The part of the target that the binder covers is mostly greasy, with several exposed aromatic side chains, and it has acidic patches and a lysine around it. The target is a nucleotidyltransferase domain-containing protein from a Planctomycetota bacterium, and the sequence here may be only one domain of it.

Target sequence: MPLGLAIDQQRLADLCRRYHVQKLELFGSRAKGTERPDSDVDLLVTFESGYTPGLEFFGMADEFAVLFGHPVDLFTRTSVEHLPNRYKRESILSATQPIYVAA

The greasy part is built from Leu55, Phe57 and Phe58 on one helix, Leu74 and Phe75 on a strand, and Val80 and Leu83 at and just after another helix. Asp40, Asp62 and Asp73 supply negative charge, and Lys88 supplies positive charge.

The binder is a 76-residue minibinder, and two of its helices, helix 1 and helix 2, matter here. Structures and binding effects alike are computed, taken from a structure prediction model's scoring of the interface, and nothing has been measured.

Starting design: NEYIEQLIKYLRRFGEKFARRLERIIERLKEGEDVDGVIEDFEDFVEDFRDNFYLRARIFRDALKKLAREIRAQLQ

Here is the predicted structure of the unmutated complex.
């Protein structure tokens, strides 16, 4: 559980199940412990095998933002893994904290 | 369509972040800050913005592919 975020775990799990999320990870300043109180919540999502989100992906960030009480930047882990900028890719992926994993 | 509106909102938020940073860069130049330092900061920002746009472009592409498949299925 990341420090500084108060979240309803049941609502988080319900939301993740509705959107077929296999894993949700925190990254950025909040994962590193360098955040300001008003920092965005940066999330990496991994979807269940065989699921590809459609346009509903763009509404997910708003629903997570309601849950966290902060603006959310939502990215897929796959998109980050294909980022050509190696430094940025490694910086993101080396400092993640799982906050939801499907059973 | 609600999801299209959310997509447009998402892209506008991204573009507004770029515009606000550019305004701040311009103000720093007007305030007489060291030109070389301000330009270096702007170049770093542009590089970061490009990478963040790339990440979003992949997600957008995948969502459009799924939408196209759904539209084709409805026309049968």
């Amino acid at each position: 559980m990341p420090l500084g975020l108060a979240i309803d775990q049941q609502r988080l799990a319900d939301l993740c199940r509705r959107y077929h999320v296999q894993k949700l990870e925190l990254f950025g300043s909040r994962a590193k412990g360098t955040e300001r109180p008003d920092s965005d919540v940066d999330l990496l999502v991994t979807f269940e095998s065989g699921y590809t989100p459609g346009l509903e992906f763009f509404g997910m960030a708003d629903e997570f933002a309601v849950l966290f009480g902060h603006p959310v930047d939502l990215f897929t882990r796959t998109s980050v893994e294909h980022l050509p900028n190696r430094y940025k890719r490694e910086s993101i992926l080396s400092a993640t904290q799982p906050i939801y994993v499907a059973a | 369509n609600e999801y299209i509106e959310q997509l447009i909102k998402y892209l506008r938020r991204f573009g507004e972040k770029f515009a606000r940073r550019l305004e701040r860069i311009i103000e720093r130049l007007k305030e007489g800050e060291d030109v070389d330092g301000v330009i270096e900061d702007f170049e770093d920002f542009v590089e970061d913005f490009r990478d963040n746009f790339y990440l979003r472009a992949r997600i957008f592409r995948d969502a459009l592919k799924k939408l196209a498949r759904e539209i084709r299925a409805q026309l049968q």

This start is the first incumbent. The model doesn't settle on a reliable pose for it, so its contacts can't be read. Each variant below is compared with the incumbent of the moment.

The first variant is I59A, a swap in the middle of binder helix 2. Predicted affinity is about unchanged, and the start stays the incumbent. Ala59 is modelled against the target's Phe57, but there is no dependable "before" picture for Ile59. The swap trades a large greasy side chain for a tiny one, and the contacts can't say why that costs nothing here.

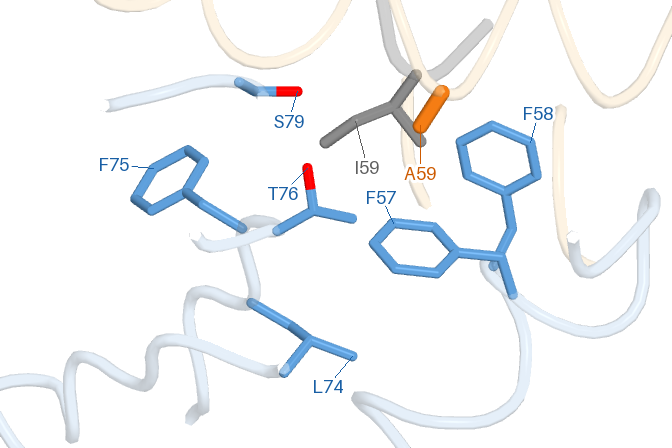
Close-up of I59A, with the old side chain in gray, the new one in orange and the target's Phe57, Phe58, Leu74, Phe75, Thr76 and Ser79 in blue. Only one of the repeated predictions is pictured each time, with dashes for its possible hydrogen bonds; a bond that most other predictions lack is treated as absent in the text.

Next comes L55Y, one helical turn earlier on helix 2. This variant is predicted to bind more weakly, so it is dropped. Tyrosine is bulkier than leucine and carries a polar hydroxyl, but neither design has a trustworthy pose, so the contacts don't explain the loss.

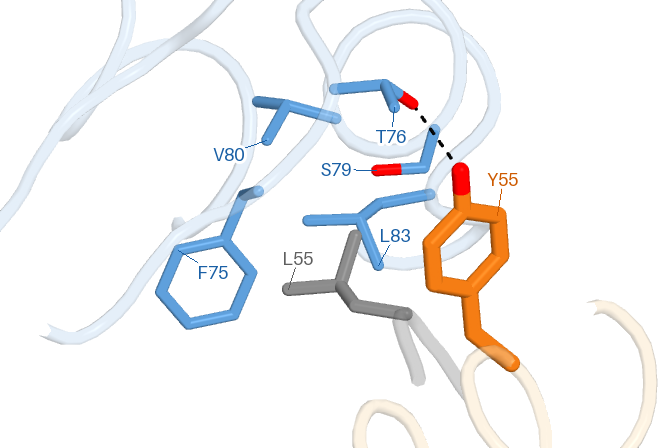
Close-up of L55Y beside the target's Phe75, Thr76, Ser79, Val80 and Leu83.

K66Q sits further along helix 2 and exchanges a positive charge for a neutral polar group. Predicted affinity barely moves, and the incumbent stays. The pose is unreliable before and after, so all this shows is that the charge at 66 isn't critical in this context.

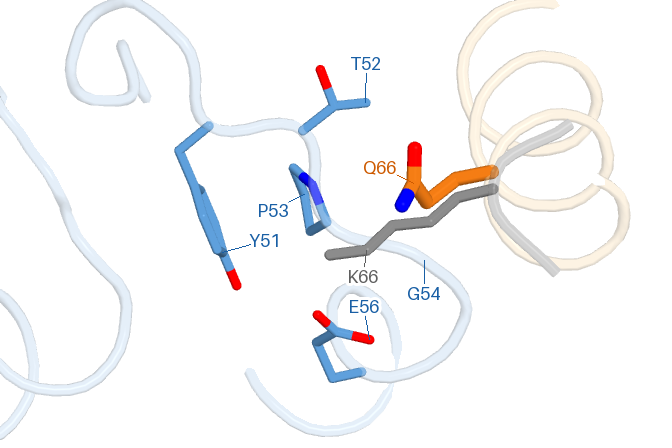
Close-up of K66Q beside the target's Tyr51, Thr52, Pro53, Gly54 and Glu56.

Q6Y puts an aromatic ring near the start of helix 1. It is predicted to bind more tightly and becomes the new incumbent. Gln6 had no readable contacts, whereas Tyr6 lies against the target's Phe58, Gly59 and Asp62. A likely reason is that an aromatic side chain suits a neighbor like Phe58 better than glutamine's polar amide does.

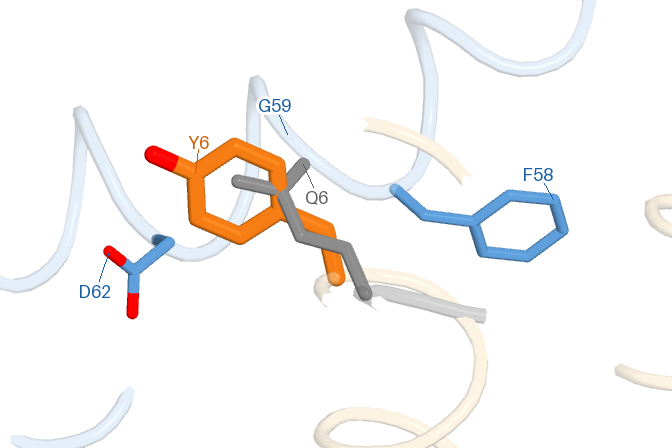
Close-up of Q6Y beside the target's Phe58, Gly59 and Asp62.

Another variant makes two swaps near the start of helix 2, E47D and D51Y. Predicted affinity is lower, and the incumbent stays. Glu47 had no lasting contact, while Asp47 forms a salt bridge with the target's Lys88. Asp51 had touched Leu83 and Asn85 and hydrogen-bonded to Asn85; Tyr51 touches Leu83 and Lys88 instead. The lost hydrogen bond may outweigh the new salt bridge, though the pair can't be separated.

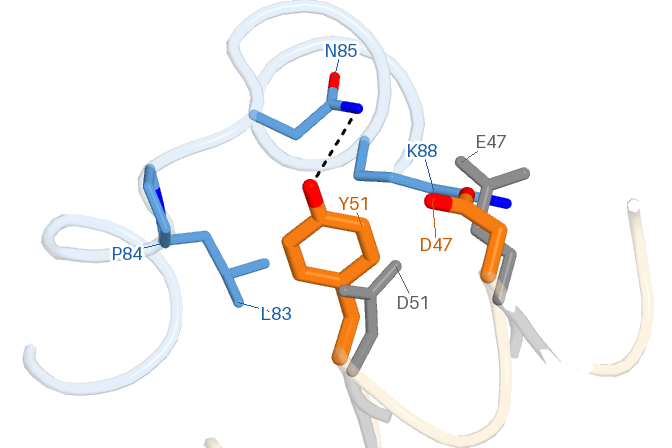
Close-up of D51Y and E47D beside the target's Leu83, Pro84, Asn85 and Lys88.

L7I reshapes a greasy side chain on helix 1 without changing its size. The result is a tie in predicted affinity, so nothing is carried forward. Leu7 rests on the target's Phe58, and so does Ile7. Both are hydrophobic and equally large, which probably explains the tie.

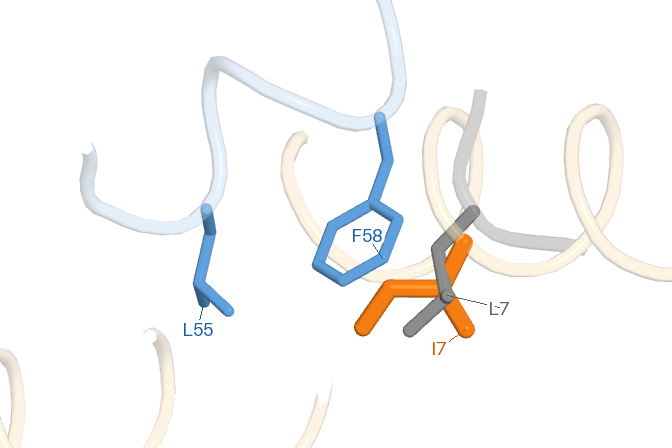
Close-up of L7I beside the target's Leu55 and Phe58.

Y10Q and K17Q are made together, both on helix 1. The double variant is predicted to bind more weakly and is set aside. Tyr10 had packed on the target's Phe58 and hydrogen-bonded to the backbone of Leu74, and Lys17 had bridged to Asp40 and Asp73. With both glutamines in place, the pose is no longer reliable. Glutamine offers neither an aromatic ring nor a positive charge, so either swap could be to blame.

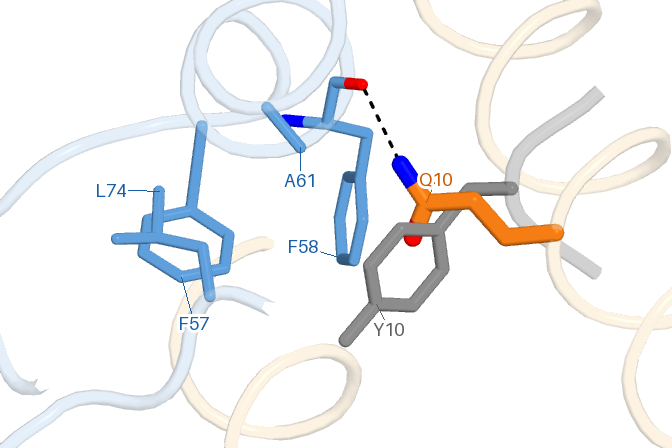
Close-up of Y10Q beside the target's Phe57, Phe58, Ala61 and Leu74.

Y54W exchanges one aromatic residue for a larger one on helix 2. Predicted affinity is level with the incumbent, which stays. Tyr54 touches the target's His82, Leu83 and Pro84 and hydrogen-bonds to the backbone of His82. Trp54 keeps all three packing contacts but loses the hydrogen bond. The broad aromatic surface probably makes up for it.

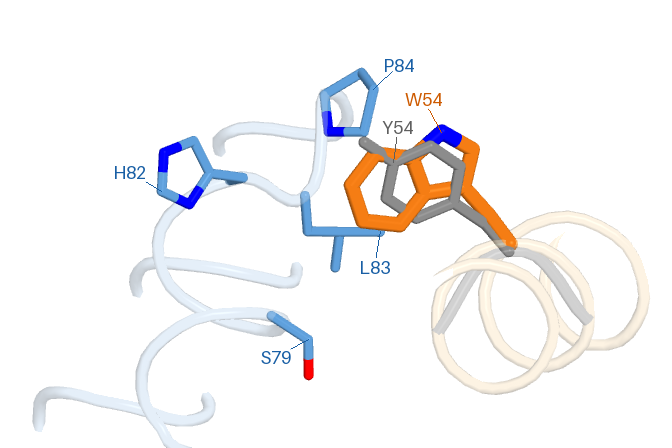
Close-up of Y54W beside the target's Ser79, His82, Leu83 and Pro84.

At the same position, Y54G removes the side chain altogether. This variant is predicted to bind far more weakly, and the incumbent stays. The packing on His82, Leu83 and Pro84 and the hydrogen bond to His82 have nothing to replace them, and the model loses its confidence in the pose. Glycine has no side chain to fill the space, and it also tends to loosen a helix, so both effects may contribute.

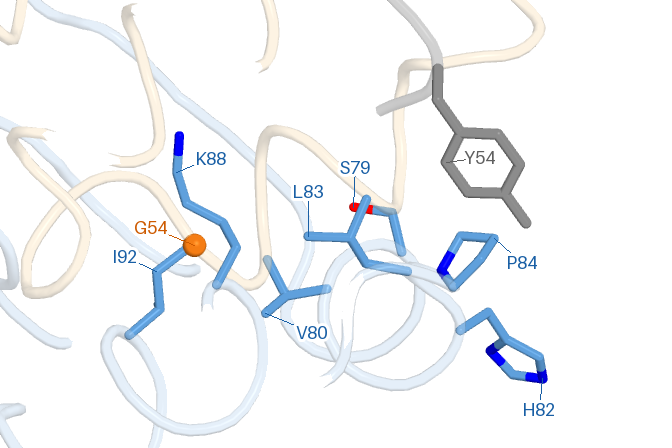
Close-up of Y54G, with the variant laid onto the earlier design's pose, beside the target's Ser79, Val80, His82, Leu83, Pro84, Lys88 and Ile92.

Y3H is a swap at the very start of helix 1. Predicted affinity is much the same, so the incumbent keeps Tyr3. That tyrosine leans on the target's Leu55 and Glu56, while His3 keeps only Leu55. The contact with Glu56 therefore seems to be worth little.

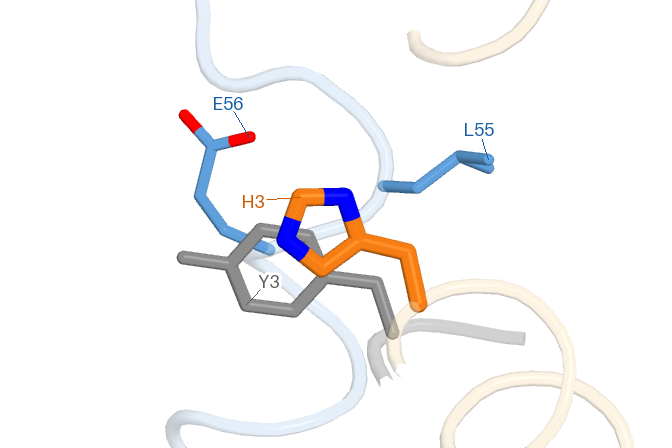
Close-up of Y3H beside the target's Leu55 and Glu56.

R13G takes a long, positively charged side chain off the middle of helix 1. Predicted affinity falls, and the variant is rejected. Arg13 had formed salt bridges with the target's Asp40 and Asp73, packed on Pro71 and hydrogen-bonded to the backbone of Val72. Gly13 can do none of this, and the pose becomes unreliable. Losing a positive charge beside two aspartates is a plausible cause, along with glycine's poor fit in a helix.

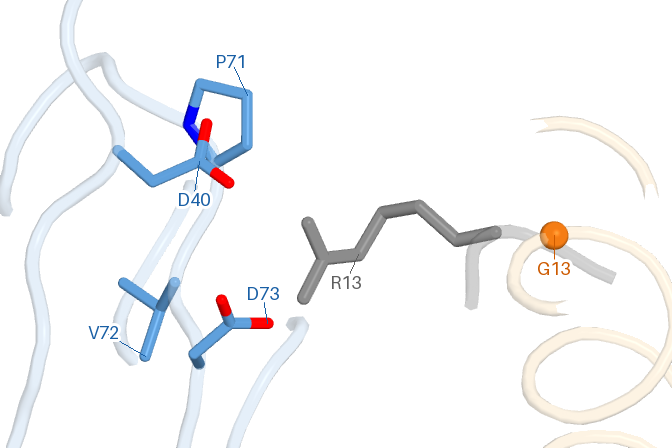
Close-up of R13G beside the target's Asp40, Pro71, Val72 and Asp73.

K17D, one turn further along helix 1, reverses a charge. It is predicted to bind more weakly, and the incumbent stays. Lys17 bridges to the target's Asp40 and Asp73, whereas Asp17 makes no lasting contact. Nearby, Tyr10 loses its hydrogen bond to Leu74 and Arg13 its salt bridge with Asp40. A negative charge facing two aspartates should be repelled, which fits the drop.

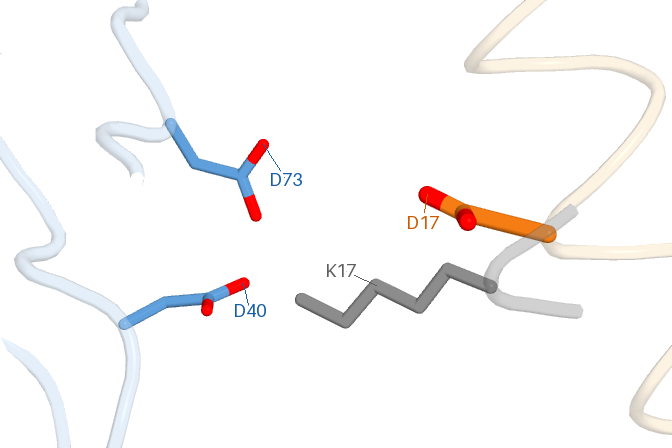
Close-up of K17D beside the target's Asp40 and Asp73.

L7E on helix 1 and L55A on helix 2 are tested as a pair. Predicted affinity is lower, and neither swap is kept. Leu7 had packed on the target's Phe58, and Leu55 on Phe75, Ser79, Val80 and Leu83. The variant has no dependable pose. One swap puts a charge against an aromatic ring and the other removes greasy bulk, so both are reasonable suspects, and the result can't divide the blame.

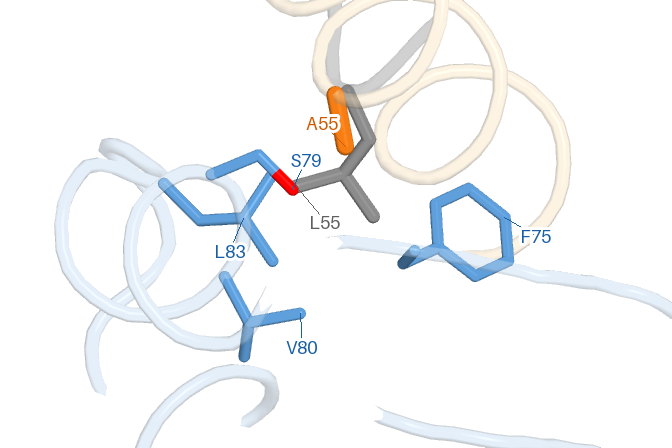
Close-up of L55A beside the target's Phe75, Ser79, Val80 and Leu83.

Y10F removes only a hydroxyl from helix 1. The variant is predicted to bind more weakly, so Tyr10 stays. Phe10 still packs on the target's Phe58 but can't make the hydrogen bond to the backbone of Leu74. Other contacts shift too: Arg13 gives up Asp40 and Asp73 for Asp62, Tyr6 leaves Asp62, and Asn52 gains a hydrogen bond to Lys88. The missing hydroxyl is the likeliest root of the loss.

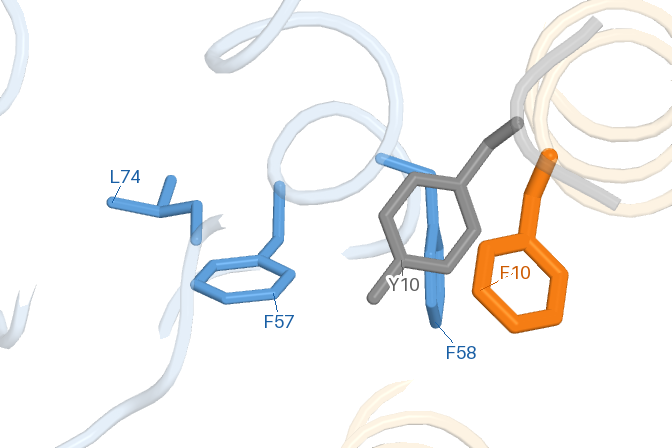
Close-up of Y10F beside the target's Phe57, Phe58 and Leu74.

Y6L on helix 1 is combined with R69A near the far end of helix 2. Together they are predicted to bind more weakly, and the incumbent stays. Leu6 touches the same target residues as Tyr6: Phe58, Gly59 and Asp62. Arg69 had only a marginal contact with Thr52, and Ala69 has none. The contact lists don't really account for the drop, and it can't be assigned to either swap.

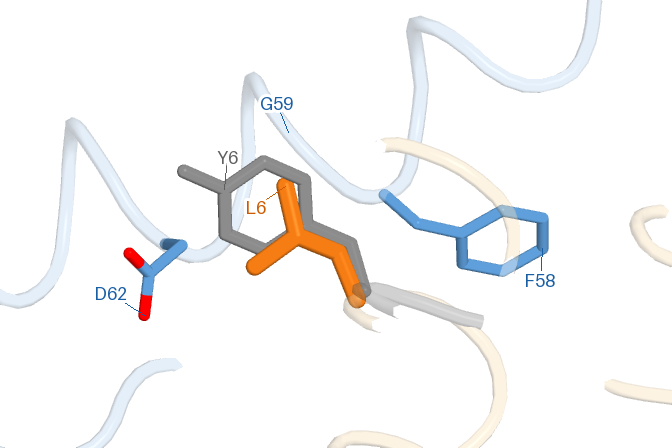
Close-up of Y6L beside the target's Phe58, Gly59 and Asp62.

L55M returns to helix 2, replacing one greasy side chain with a longer, more flexible one. Predicted affinity is higher, and this becomes the new incumbent. Met55 touches the same four target residues as Leu55 (Phe75, Ser79, Val80 and Leu83), and the binder's Ile59 now also packs on Ser79. Methionine's flexibility may let it fit this greasy patch better.

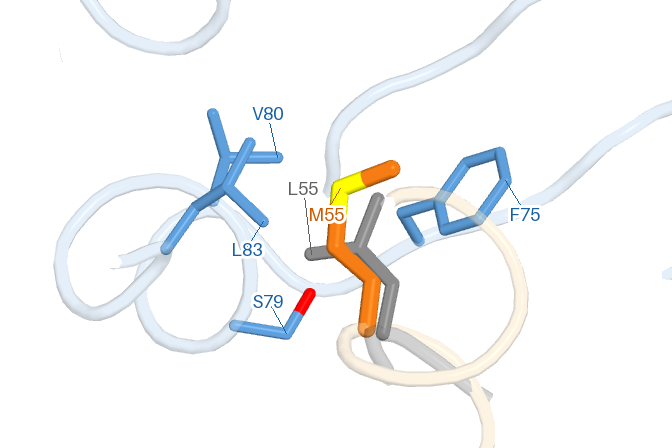
Close-up of L55M beside the target's Phe75, Ser79, Val80 and Leu83.

Y3D places a negative charge at the start of helix 1. There is no real change in predicted affinity, so the incumbent stays. Tyr3 packs on the target's Leu55 and Glu56; Asp3 keeps Leu55 alone, and the binder's Ala63 loses its own contact with Leu55. As the design tolerates these losses, this edge of the interface probably contributes little.

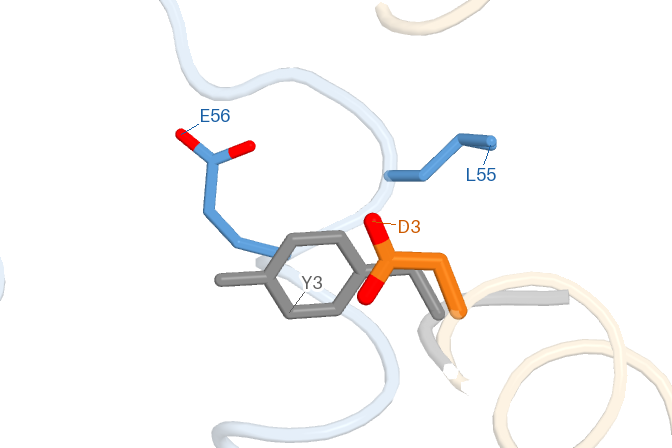
Close-up of Y3D beside the target's Leu55 and Glu56.

Y6S and L7M change two neighbors on helix 1 at once. The double variant is predicted to bind more tightly and takes over as the incumbent. Ser6 keeps Phe58, gives up packing on Gly59 and Asp62, and gains a hydrogen bond to Asp62. Met7 packs on Phe58 as Leu7 did. Elsewhere, Tyr3 reaches Gly59, and Leu67 replaces Ala63 against Leu55. The smaller polar residue may suit Asp62, and the flexible one Phe58, but the gain belongs to the pair.

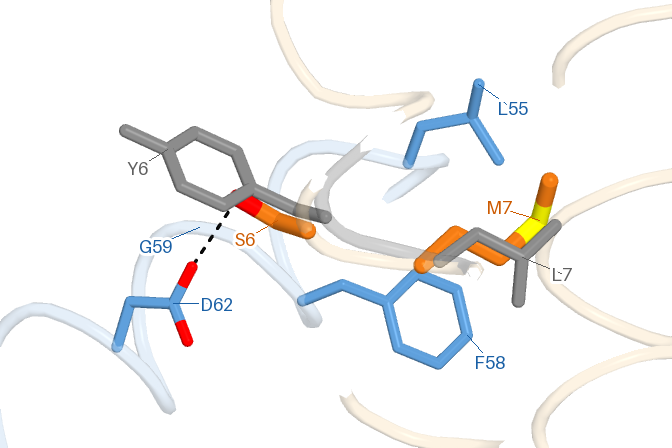
Close-up of Y6S and L7M beside the target's Leu55, Phe58, Gly59 and Asp62.

F60M swaps an aromatic residue on helix 2 for a flexible greasy one. Predicted affinity is lower, and Phe60 stays. Both side chains pack on the target's Phe58, and the variant even gains contacts: Met55 with Ile92, Ile59 with Thr76 and Ala63 with Leu55. Losing an aromatic partner for Phe58 may be what hurts, since the contact count doesn't explain it.

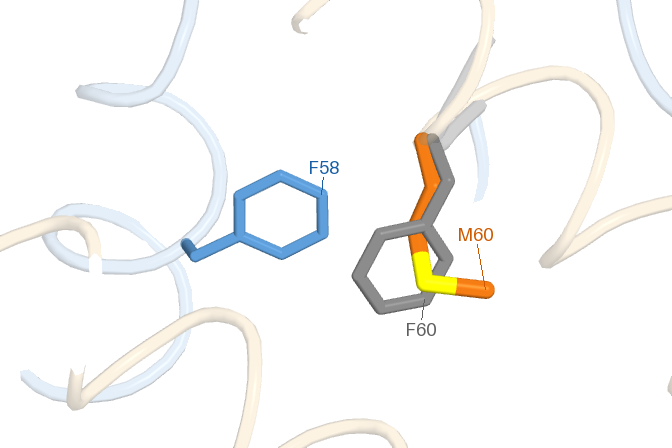
Close-up of F60M beside the target's Phe58.

No further variants follow, so the best design overall is the one carrying Ser6, Met7 and Met55. It is predicted to bind far more tightly than the start, and its modelled pose is now a confident one.

Final design: NEYIESMIKYLRRFGEKFARRLERIIERLKEGEDVDGVIEDFEDFVEDFRDNFYMRARIFRDALKKLAREIRAQLQ

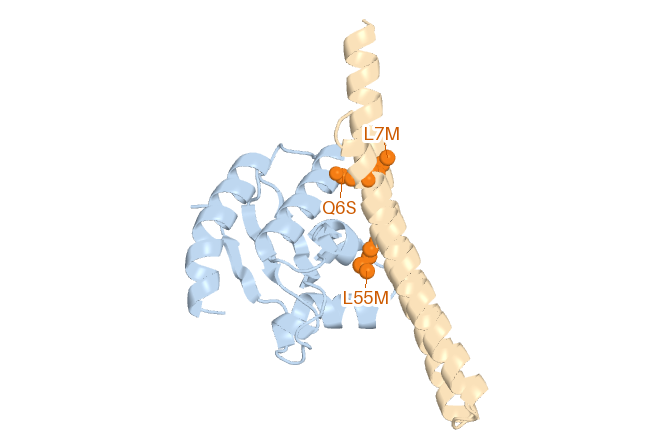
The whole final complex, with the target in pale blue, the binder in pale orange and the side chains that differ from the start as orange spheres.

So what does this target want from a binder? The predictions favor a greasy core flanked by well-placed charges.

Against the target's Phe75, Ser79, Val80 and Leu83, position 55 wants a long, flexible, greasy side chain. Methionine beats leucine there. Tyrosine does worse, though in the start's unreliable pose, and alanine fails only alongside L7E. Position 54 wants a large aromatic residue over His82, Leu83 and Pro84: tyrosine and tryptophan tie, while glycine is the most damaging swap of all.

Around Phe58, position 60 favors phenylalanine over methionine. Position 7 favors a greasy residue: leucine and isoleucine tie, methionine is part of a winning pair, and glutamate part of a losing one. Position 6 is less clear. Tyrosine improves on glutamine, yet serine does well when paired with Met7, and leucine belongs to a losing pair. Position 10 favors tyrosine, which offers both a ring for Phe58 and a hydroxyl for the backbone of Leu74.

Facing Asp40 and Asp73, the predictions favor positive charge: arginine at 13 and lysine at 17. Avoid glycine at 13 and a negative charge at 17. On the opposite side, Asp51 hydrogen-bonds to Asn85 and is worth keeping, although its only test came with a second swap.

Position 3 is forgiving, since tyrosine, histidine and aspartate all score alike, so it is a sensible place to adjust other properties. Positions 59 and 66 also tolerate their swaps, but only in the start, where the pose is unreliable. In the final model Ile59 packs on Phe57, Phe58, Phe75 and Ser79, and Lys66 hydrogen-bonds to the backbone of Thr52, so both deserve retesting before anyone treats them as free. The salt bridges from Lys9 to Asp62, Asp48 to Lys88 and Arg56 to Asp73 look sensible on charge, but no variant tests them.